How does a protein grip a surface where acidic side chains lie among nonpolar ones? Covering nonpolar groups is generally favorable, but covering a carboxylate costs it water that a hydrogen bond or an opposite charge must replace. A patch of helices and loops on an MmcQ/YjbR family DNA-binding protein from Microbacteriaceae poses this problem to a nanobody.

Target sequence: MAVLDDVRALGAELERSYHAYVRGRLKFRVGQMVYVAFSLDEAVMGFAFPKEERAALVAGNPRKFQMPSESELRFNWVHADLAVLKPSEARELVVDAWRMVVPAKLARAYDLAHPTGPH

Starting nanobody: QVQLQESGGGTVQPGGSLKLSCSAAPEFTLSSYVVGWFRQAPGQEREFVAGIGRSGTLLYYADSVKGRFTISRDNAMNAVYLQMNSVKAEDTAVYYCAATRGPYSSVRRGDVSYWGQGTQVTVSS

Predicted complex (target, then binder):
Amino acid sequence: MAVLDDVRALGAELERSYHAYVRGRLKFRVGQMVYVAFSLDEAVMGFAFPKEERAALVAGNPRKFQMPSESELRFNWVHADLAVLKPSEARELVVDAWRMVVPAKLARAYDLAHPTGPH
Amino acid sequence: QVQLQESGGGTVQPGGSLKLSCSAAPEFTLSSYVVGWFRQAPGQEREFVAGIGRSGTLLYYADSVKGRFTISRDNAMNAVYLQMNSVKAEDTAVYYCAATRGPYSSVRRGDVSYWGQGTQVTVSS
């Protein structure tokens, strides 16, 4: 229940990242790219994740993750249930999603500044 | 010198169980890494088996092992484990652990920074 609050600050503090709202839904963006989005009721977190790997993520963690909607299937995107996701898991997924939308050099600089990573 | 060390390999009967360990020297803090297990049978390409996120609860399994194998980590012991249950002849292979500071999603594809030397698992009746 505090998972959204835990990642909200992260979504504004990551380099080039900022909050945006579209029809009341919170999104994390870098430039024009959305890498995290929340459902209006804040029960679901959508996040950037390679579409070639998401079926395996869902199959390995079926209570936590779901395939995206049919309209989202062509994108690098997957859904998480925020009620069962731990704060440390959510932080790991948000940083991984952010890595997908920034240059590798920037992601590497983040890793050097945070040697233990987001737990 | 970053070295991953697998252990726990050996011979096991079909239907049996075996637990593999992947450990690292204290200066290599494994808890900062996404870790995966891979295997390679003679004449085959190395294939993904299981992966685990830094949090220890984000899990990935190849379809061929799902329900039979369990990956886990113990950050206090600086180790990752692969519990192999209900083993089959097709599980015979050299098992490798691998680690990356990259995204959790990259581990399944073998896009990892460090590889262990491997430990042999042989399933024989």

Every structure and binding effect described here is computed, and none is measured. Residues are numbered sequentially along each chain, with no antibody scheme, and belong to the binder unless marked as the target's. Each mutant is made from, and compared with, the working design, meaning the best so far.

Q: After T57W+P103R, how well does the nanobody bind?

A: Less well than before, the prediction says. The substitutions put a large ring in CDR2 and replace a rigid CDR3 proline with a flexible cation. Neither the starting design nor the mutant can be placed reliably on the target, so contacts offer no explanation. Both substitutions are dropped.

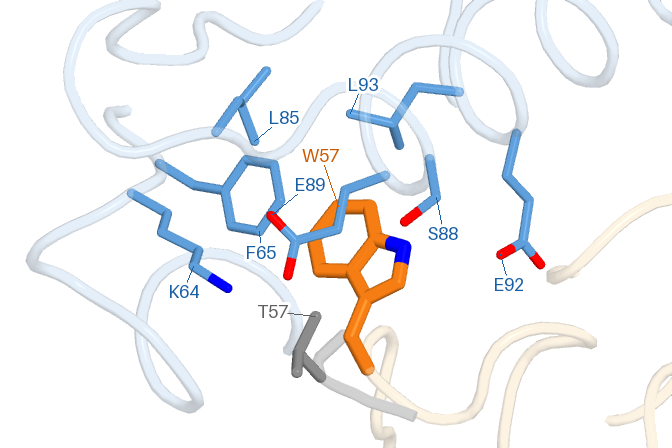
T57W, with the old side chain in gray, the new one in orange, and target residues including K64, F65 and E89 in blue. In every panel, a dashed line is a polar contact in that particular model; only those that persist from model to model count as bonds in the text.

Q: With Y60F+R109Q, does it bind more or less avidly?

A: Less avidly, as modelled. CDR2 loses a hydroxyl and CDR3 a positive charge. Either could matter against an acidic surface, but the binding geometry is too uncertain to say. The starting design stays.

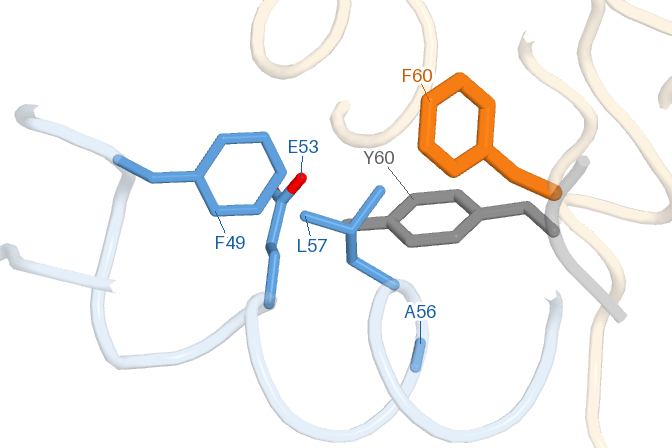
Y60F beside target F49, E53, A56 and L57.

Q: Does S55M+S105D help, hurt or make no difference?

A: It is predicted to hurt and is set aside. A CDR2 serine becomes longer and nonpolar, and a CDR3 serine becomes acidic. Added negative charge may suit this site poorly, though again there is no dependable structure to check.

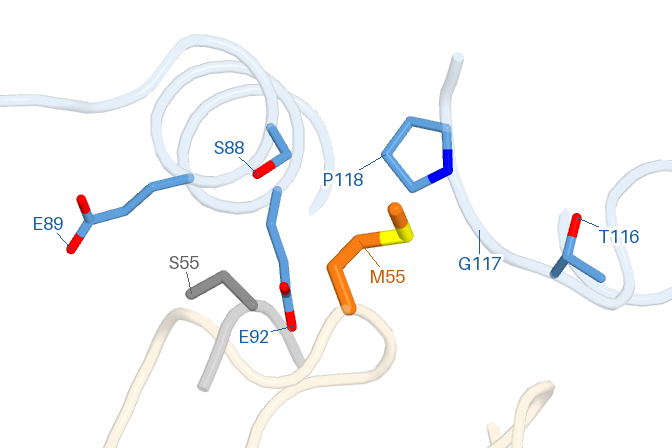
S55M near target S88, E89 and E92.

Q: Would S105Y+V107I be a step backward?

A: No, a predicted step forward, and the nanobody now takes a definite position on the target. In CDR3, Y105 lies against target F49, P50, E53 and M100 and hydrogen-bonds to the backbone of target D96. I107 makes no lasting contact. A ring suits that partly nonpolar patch, but the substitutions arrive together, so neither can claim the gain alone. Both enter the working design.

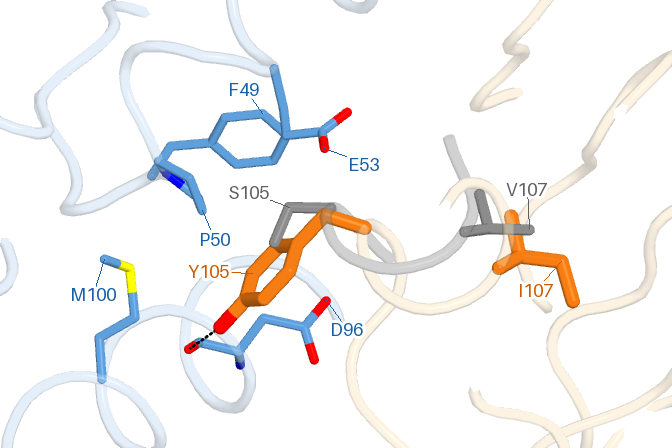
S105Y+V107I with target F49, P50, E53, D96 and M100.

Q: Does R101K+Y105K bind more tightly or more loosely than the working design?

A: Far more loosely, by prediction, and it is discarded. R101 only grazes target R99, D111 and P115, whereas Y105 covers the patch around target F49. With lysine at both CDR3 positions, the complex is no longer well defined. A charge beside nonpolar residues may be costly, although R101K could share the blame.

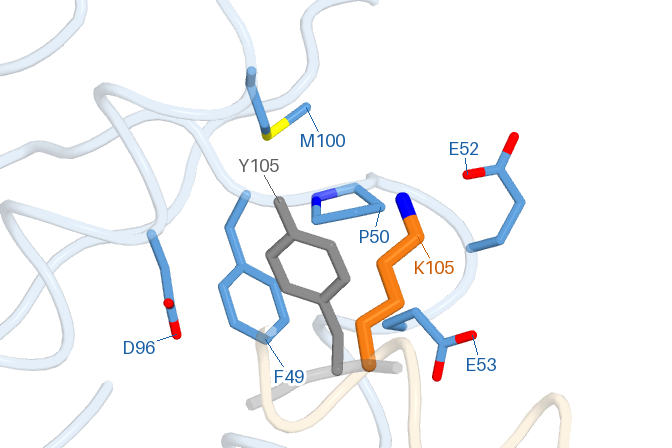
Y105K, laid onto the earlier design's pose, beside target F49, P50, E53 and M100.

Q: How well does the nanobody bind after Y104L?

A: Much better than before, according to the prediction. Y104 in CDR3 touches target F49 and L57. Leucine gives up those contacts but keeps the hydrogen bond from its backbone to target D96, while binder R108 gains contact with target A56. The smaller side chain may let the loop settle more comfortably, though the contacts hardly explain so large a gain. L104 is carried forward.

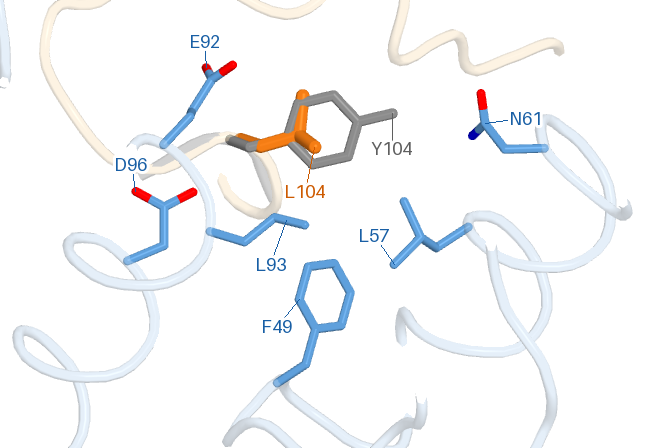
Y104L among target F49, L57, L93 and D96.

Q: Is binding more or less avid with L58F+P103T?

A: Far less avid in the model, so neither is kept. F58 in CDR2 retains leucine's contacts with target F65, E89 and L93 and adds target E92. P103 rests against target D96 and R99, but T103 instead meets target P50 and hydrogen-bonds to target E53. The nanobody shifts: R54 trades its salt bridge with target E92 for one with target D96, and R101 approaches the like charge of target R108. Lost proline rigidity or added bulk at 58 could drive the rearrangement.

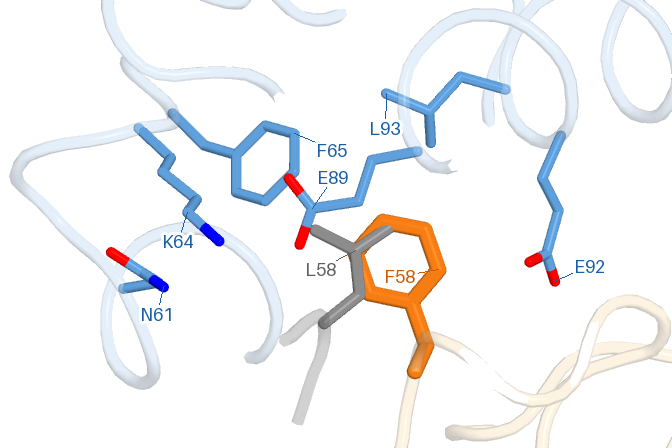
L58F with target F65, E89, E92 and L93.

Q: How does R108F+V112F rate: helpful, harmful or neutral?

A: Helpful, as computed, and both CDR3 substitutions join the working design. F108 forfeits arginine's salt bridge to target E53, but still touches target E53 and A56 and now reaches target L57. Y60 in CDR2 leaves target A56 for target G60 and a hydrogen bond to target N61, while T57 and K66 lose hydrogen bonds. Covering the helix's nonpolar face plausibly outweighs these losses. F112 has no stable contact, though an indirect contribution is possible.

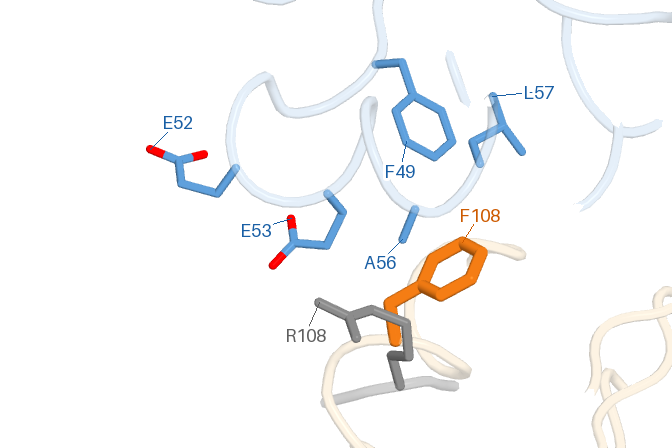
R108F beside target E53, A56 and L57.

Q: Would F28L+R109I set the binder back?

A: Yes, predicted binding worsens, and the pair is dropped. Position 28 in CDR1 makes no persistent contact with either side chain. In CDR3, I109 still touches target E53 but cannot form arginine's salt bridge to it. That lost charge pair is the likelier cause, although this mutant does not isolate it.

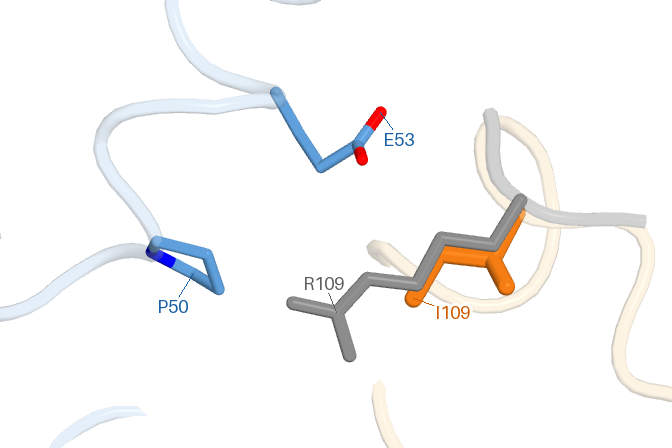
R109I with target P50 and E53.

Q: Does L59Y+Y105S hold the target more tightly or more loosely?

A: Neither; it is expected to bind about as well, and the working design stands. L59 in CDR2 brushes target G60 and N61, and Y59 brushes only the latter. S105 keeps tyrosine's contacts with target F49 and P50 but loses target M100. Unless the substitutions offset each other, the ring at 105 is dispensable in this setting.

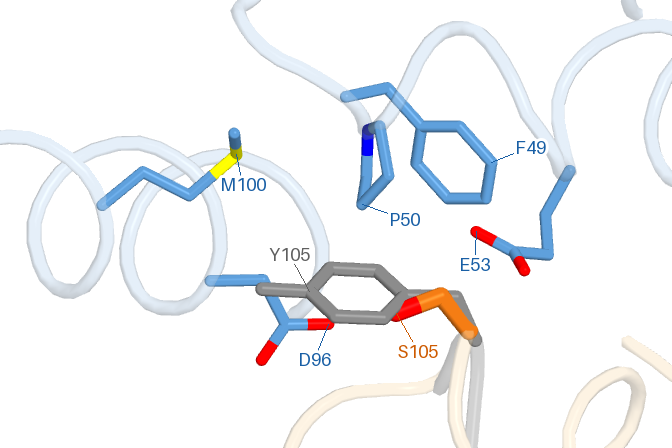
Y105S near target F49, P50 and M100.

Q: After R109Y, how well does the nanobody bind?

A: Much less well, the prediction indicates. Tyrosine stays against target E53, but the salt bridge is gone. Y60 also loses target G60 and N61, and F108 loses target L57. New contacts from P103 to target R99 and from Y105 to the backbone of target D96 evidently do not compensate. This lone substitution suggests that the charge pair helps seat the neighboring interface, so R109 stays.

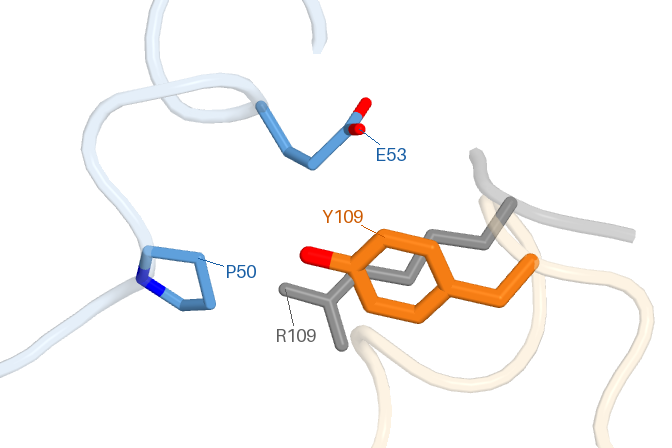
R109Y beside target P50 and E53.

Q: Does T29S+F108W make binding more or less avid?

A: More avid, as modelled, and both are carried forward. S29 in CDR1 loses threonine's contact with target T116. W108 meets the same target residues as phenylalanine, E53, A56 and L57, with a broader ring system. Y60 gains a hydrogen bond to the backbone of target L57, the backbone of R101 bonds to target R99, and Y105 reaches target E53. Better seating by tryptophan is a reasonable inference, but T29S may contribute.

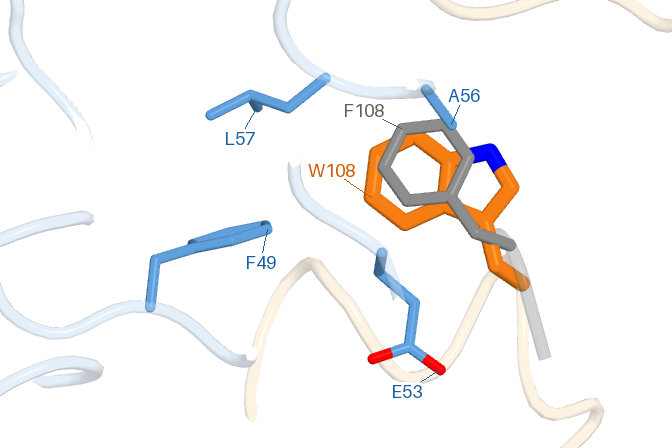
F108W with target F49, E53, A56 and L57.

Q: Does W108Y help, hurt or leave things level?

A: It is predicted to hurt badly. Tyrosine keeps target E53 and A56 but loses target L57, and Y60 loses its hold on target L57, G60 and N61, although Y105 gains a hydrogen bond to the backbone of target D96. A smaller ring with a polar tip seems a poor match for this nonpolar spot, so being aromatic is not enough. W108 remains.

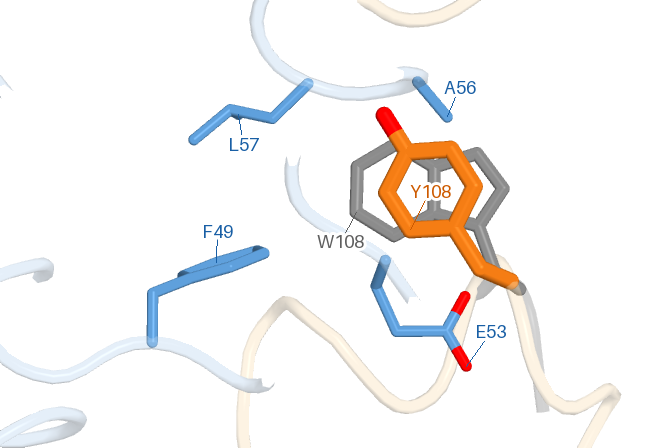
W108Y beside target F49, E53, A56 and L57.

Q: Would T57Y be a step backward?

A: Yes, computed binding weakens, and threonine stays. T57 in CDR2 hydrogen-bonds to target E89. Tyrosine instead leans against target K86 and E89, with its backbone bonding to target K64. Its hydroxyl probably sits too far out to replace threonine's bond.

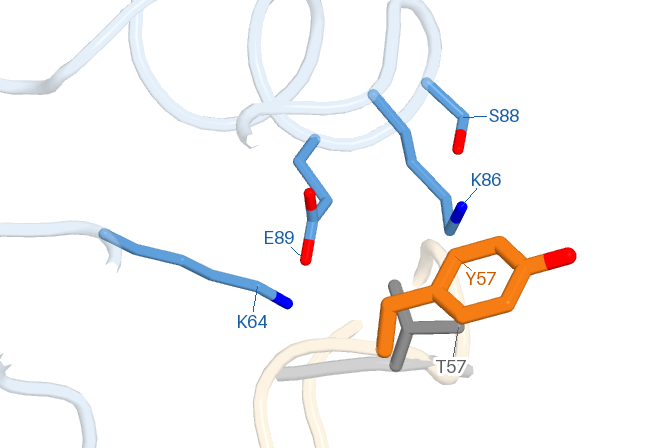
T57Y with target K64, K86, S88 and E89.

Q: Is L59V a tighter or looser binder than the working design?

A: Neither; predicted binding is about the same, and leucine is retained. L59 skims target G60 and N61, and the shorter valine skims only the latter. A side chain so lightly engaged appears to have little to lose.

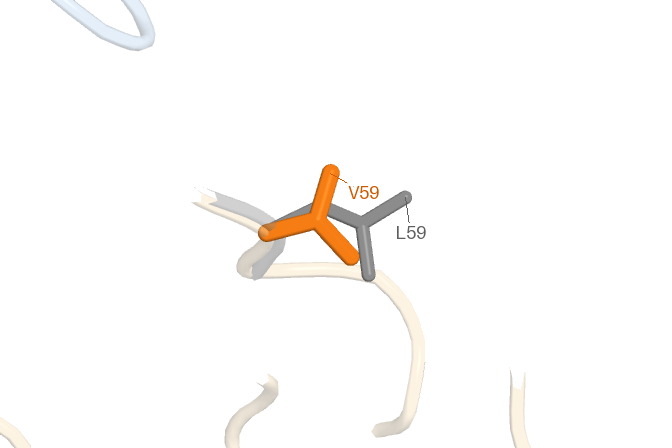
L59V, with no target residue close enough to be drawn.

Q: With Y105S+W108L, how well does the nanobody bind?

A: Far less well, by computation, so neither is adopted. S105 keeps target P50 but loses target F49 and E53. L108 keeps target E53 and A56 but misses target L57, and Y60 again parts from target L57, G60 and N61. The resemblance to W108Y, and the earlier tolerance of Y105S, point toward position 108 without proving it.

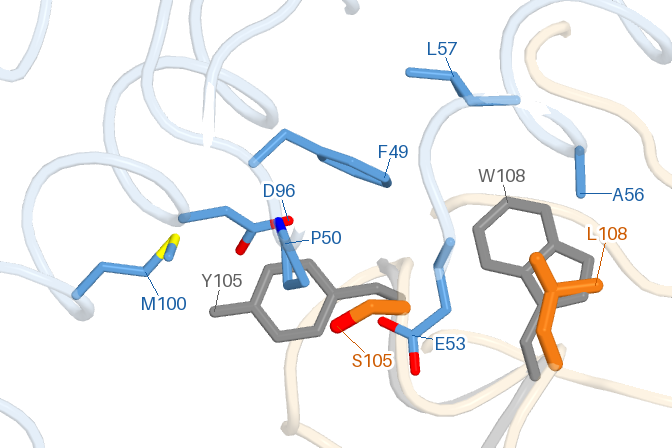
Y105S+W108L among target F49, P50, E53, A56 and L57.

Q: After T57V, does it bind more or less avidly?

A: Less avidly, the model suggests, and T57 is kept. Valine has nearly threonine's shape, with a methyl in place of the hydroxyl. It touches target E89 without hydrogen-bonding to it, and its backbone bonds to target K64. Together with T57Y, this argues that a well-placed hydroxyl is what counts here.

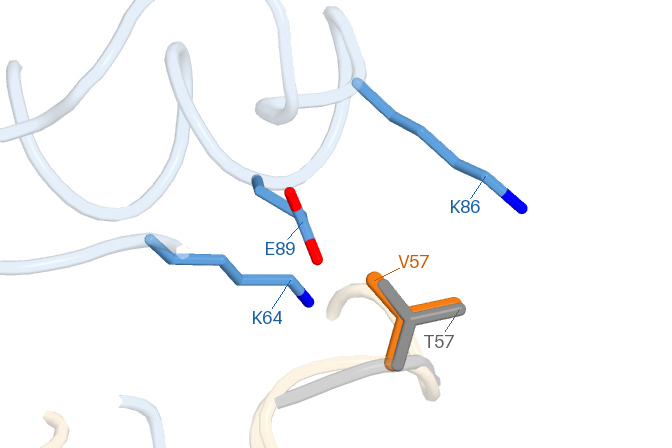
T57V near target K64, K86 and E89.

Q: Is L59T helpful, harmful or neutral?

A: Neutral, as predicted, so the working design is unchanged. Leucine's glancing contacts with target G60 and N61 give way to a hydrogen bond from the backbone of T59 to target N61. An exposed hydrogen bond often just replaces one to water, which may be why no clear gain follows.

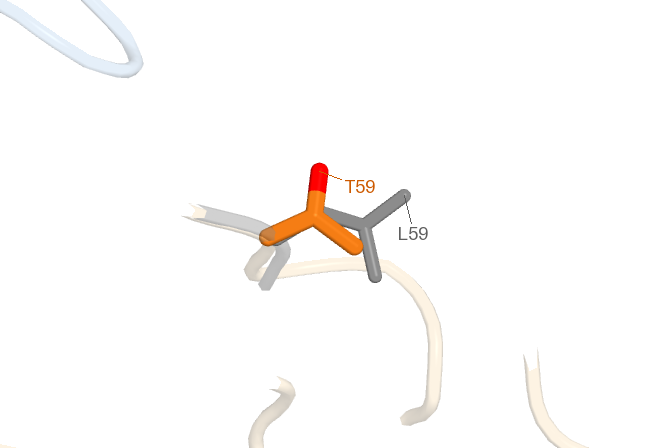
L59T, with no target residue near enough to appear.

The best design overall carries T29S+Y104L+S105Y+V107I+R108W+V112F. It has a confidently modelled interface and is predicted to bind far better than the starting nanobody.

Final sequence: QVQLQESGGGTVQPGGSLKLSCSAAPEFSLSSYVVGWFRQAPGQEREFVAGIGRSGTLLYYADSVKGRFTISRDNAMNAVYLQMNSVKAEDTAVYYCAATRGPLYSIWRGDFSYWGQGTQVTVSS

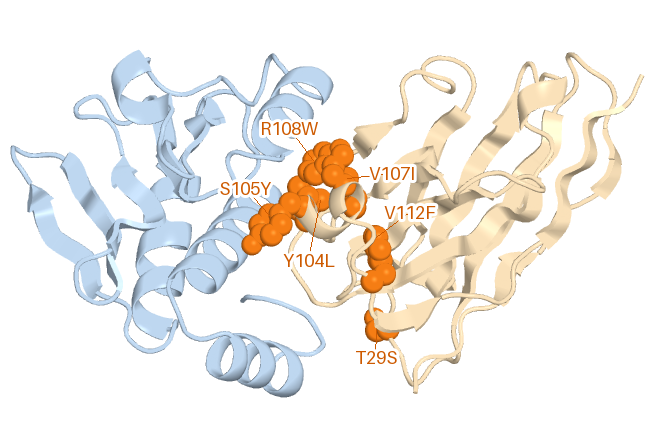
The whole final complex, with the target in pale blue, the binder in pale orange and the side chains that differ from the start as orange spheres.

In CDR3, the predictions favor a broad, mostly nonpolar ring at 108, preferably tryptophan, over target A56 and L57, next to an arginine at 109 that pairs with target E53. They strongly prefer leucine to tyrosine at 104, whose backbone bonds to target D96, with P103 lying alongside. Y105 covers target F49 and P50, though serine appears tolerable in one setting.

In CDR2, they favor threonine's short, hydroxyl-bearing side chain at 57, facing target E89. The modelled interface also rests on R54 pairing with target E92, L58 against target F65 and L93, and Y60 hydrogen-bonding to target L57 and N61, although none of these is tested alone. Position 59 accepts varied side chains with little effect.

The predictions argue against uncharged residues at 109, tyrosine at 108, and valine or tyrosine at 57. Paired substitutions also cast doubt on leucine at 108, a charge at 105 and replacing the proline at 103. Overall, they favor covering the target's nonpolar helix face while keeping polar partners for its nearby glutamates.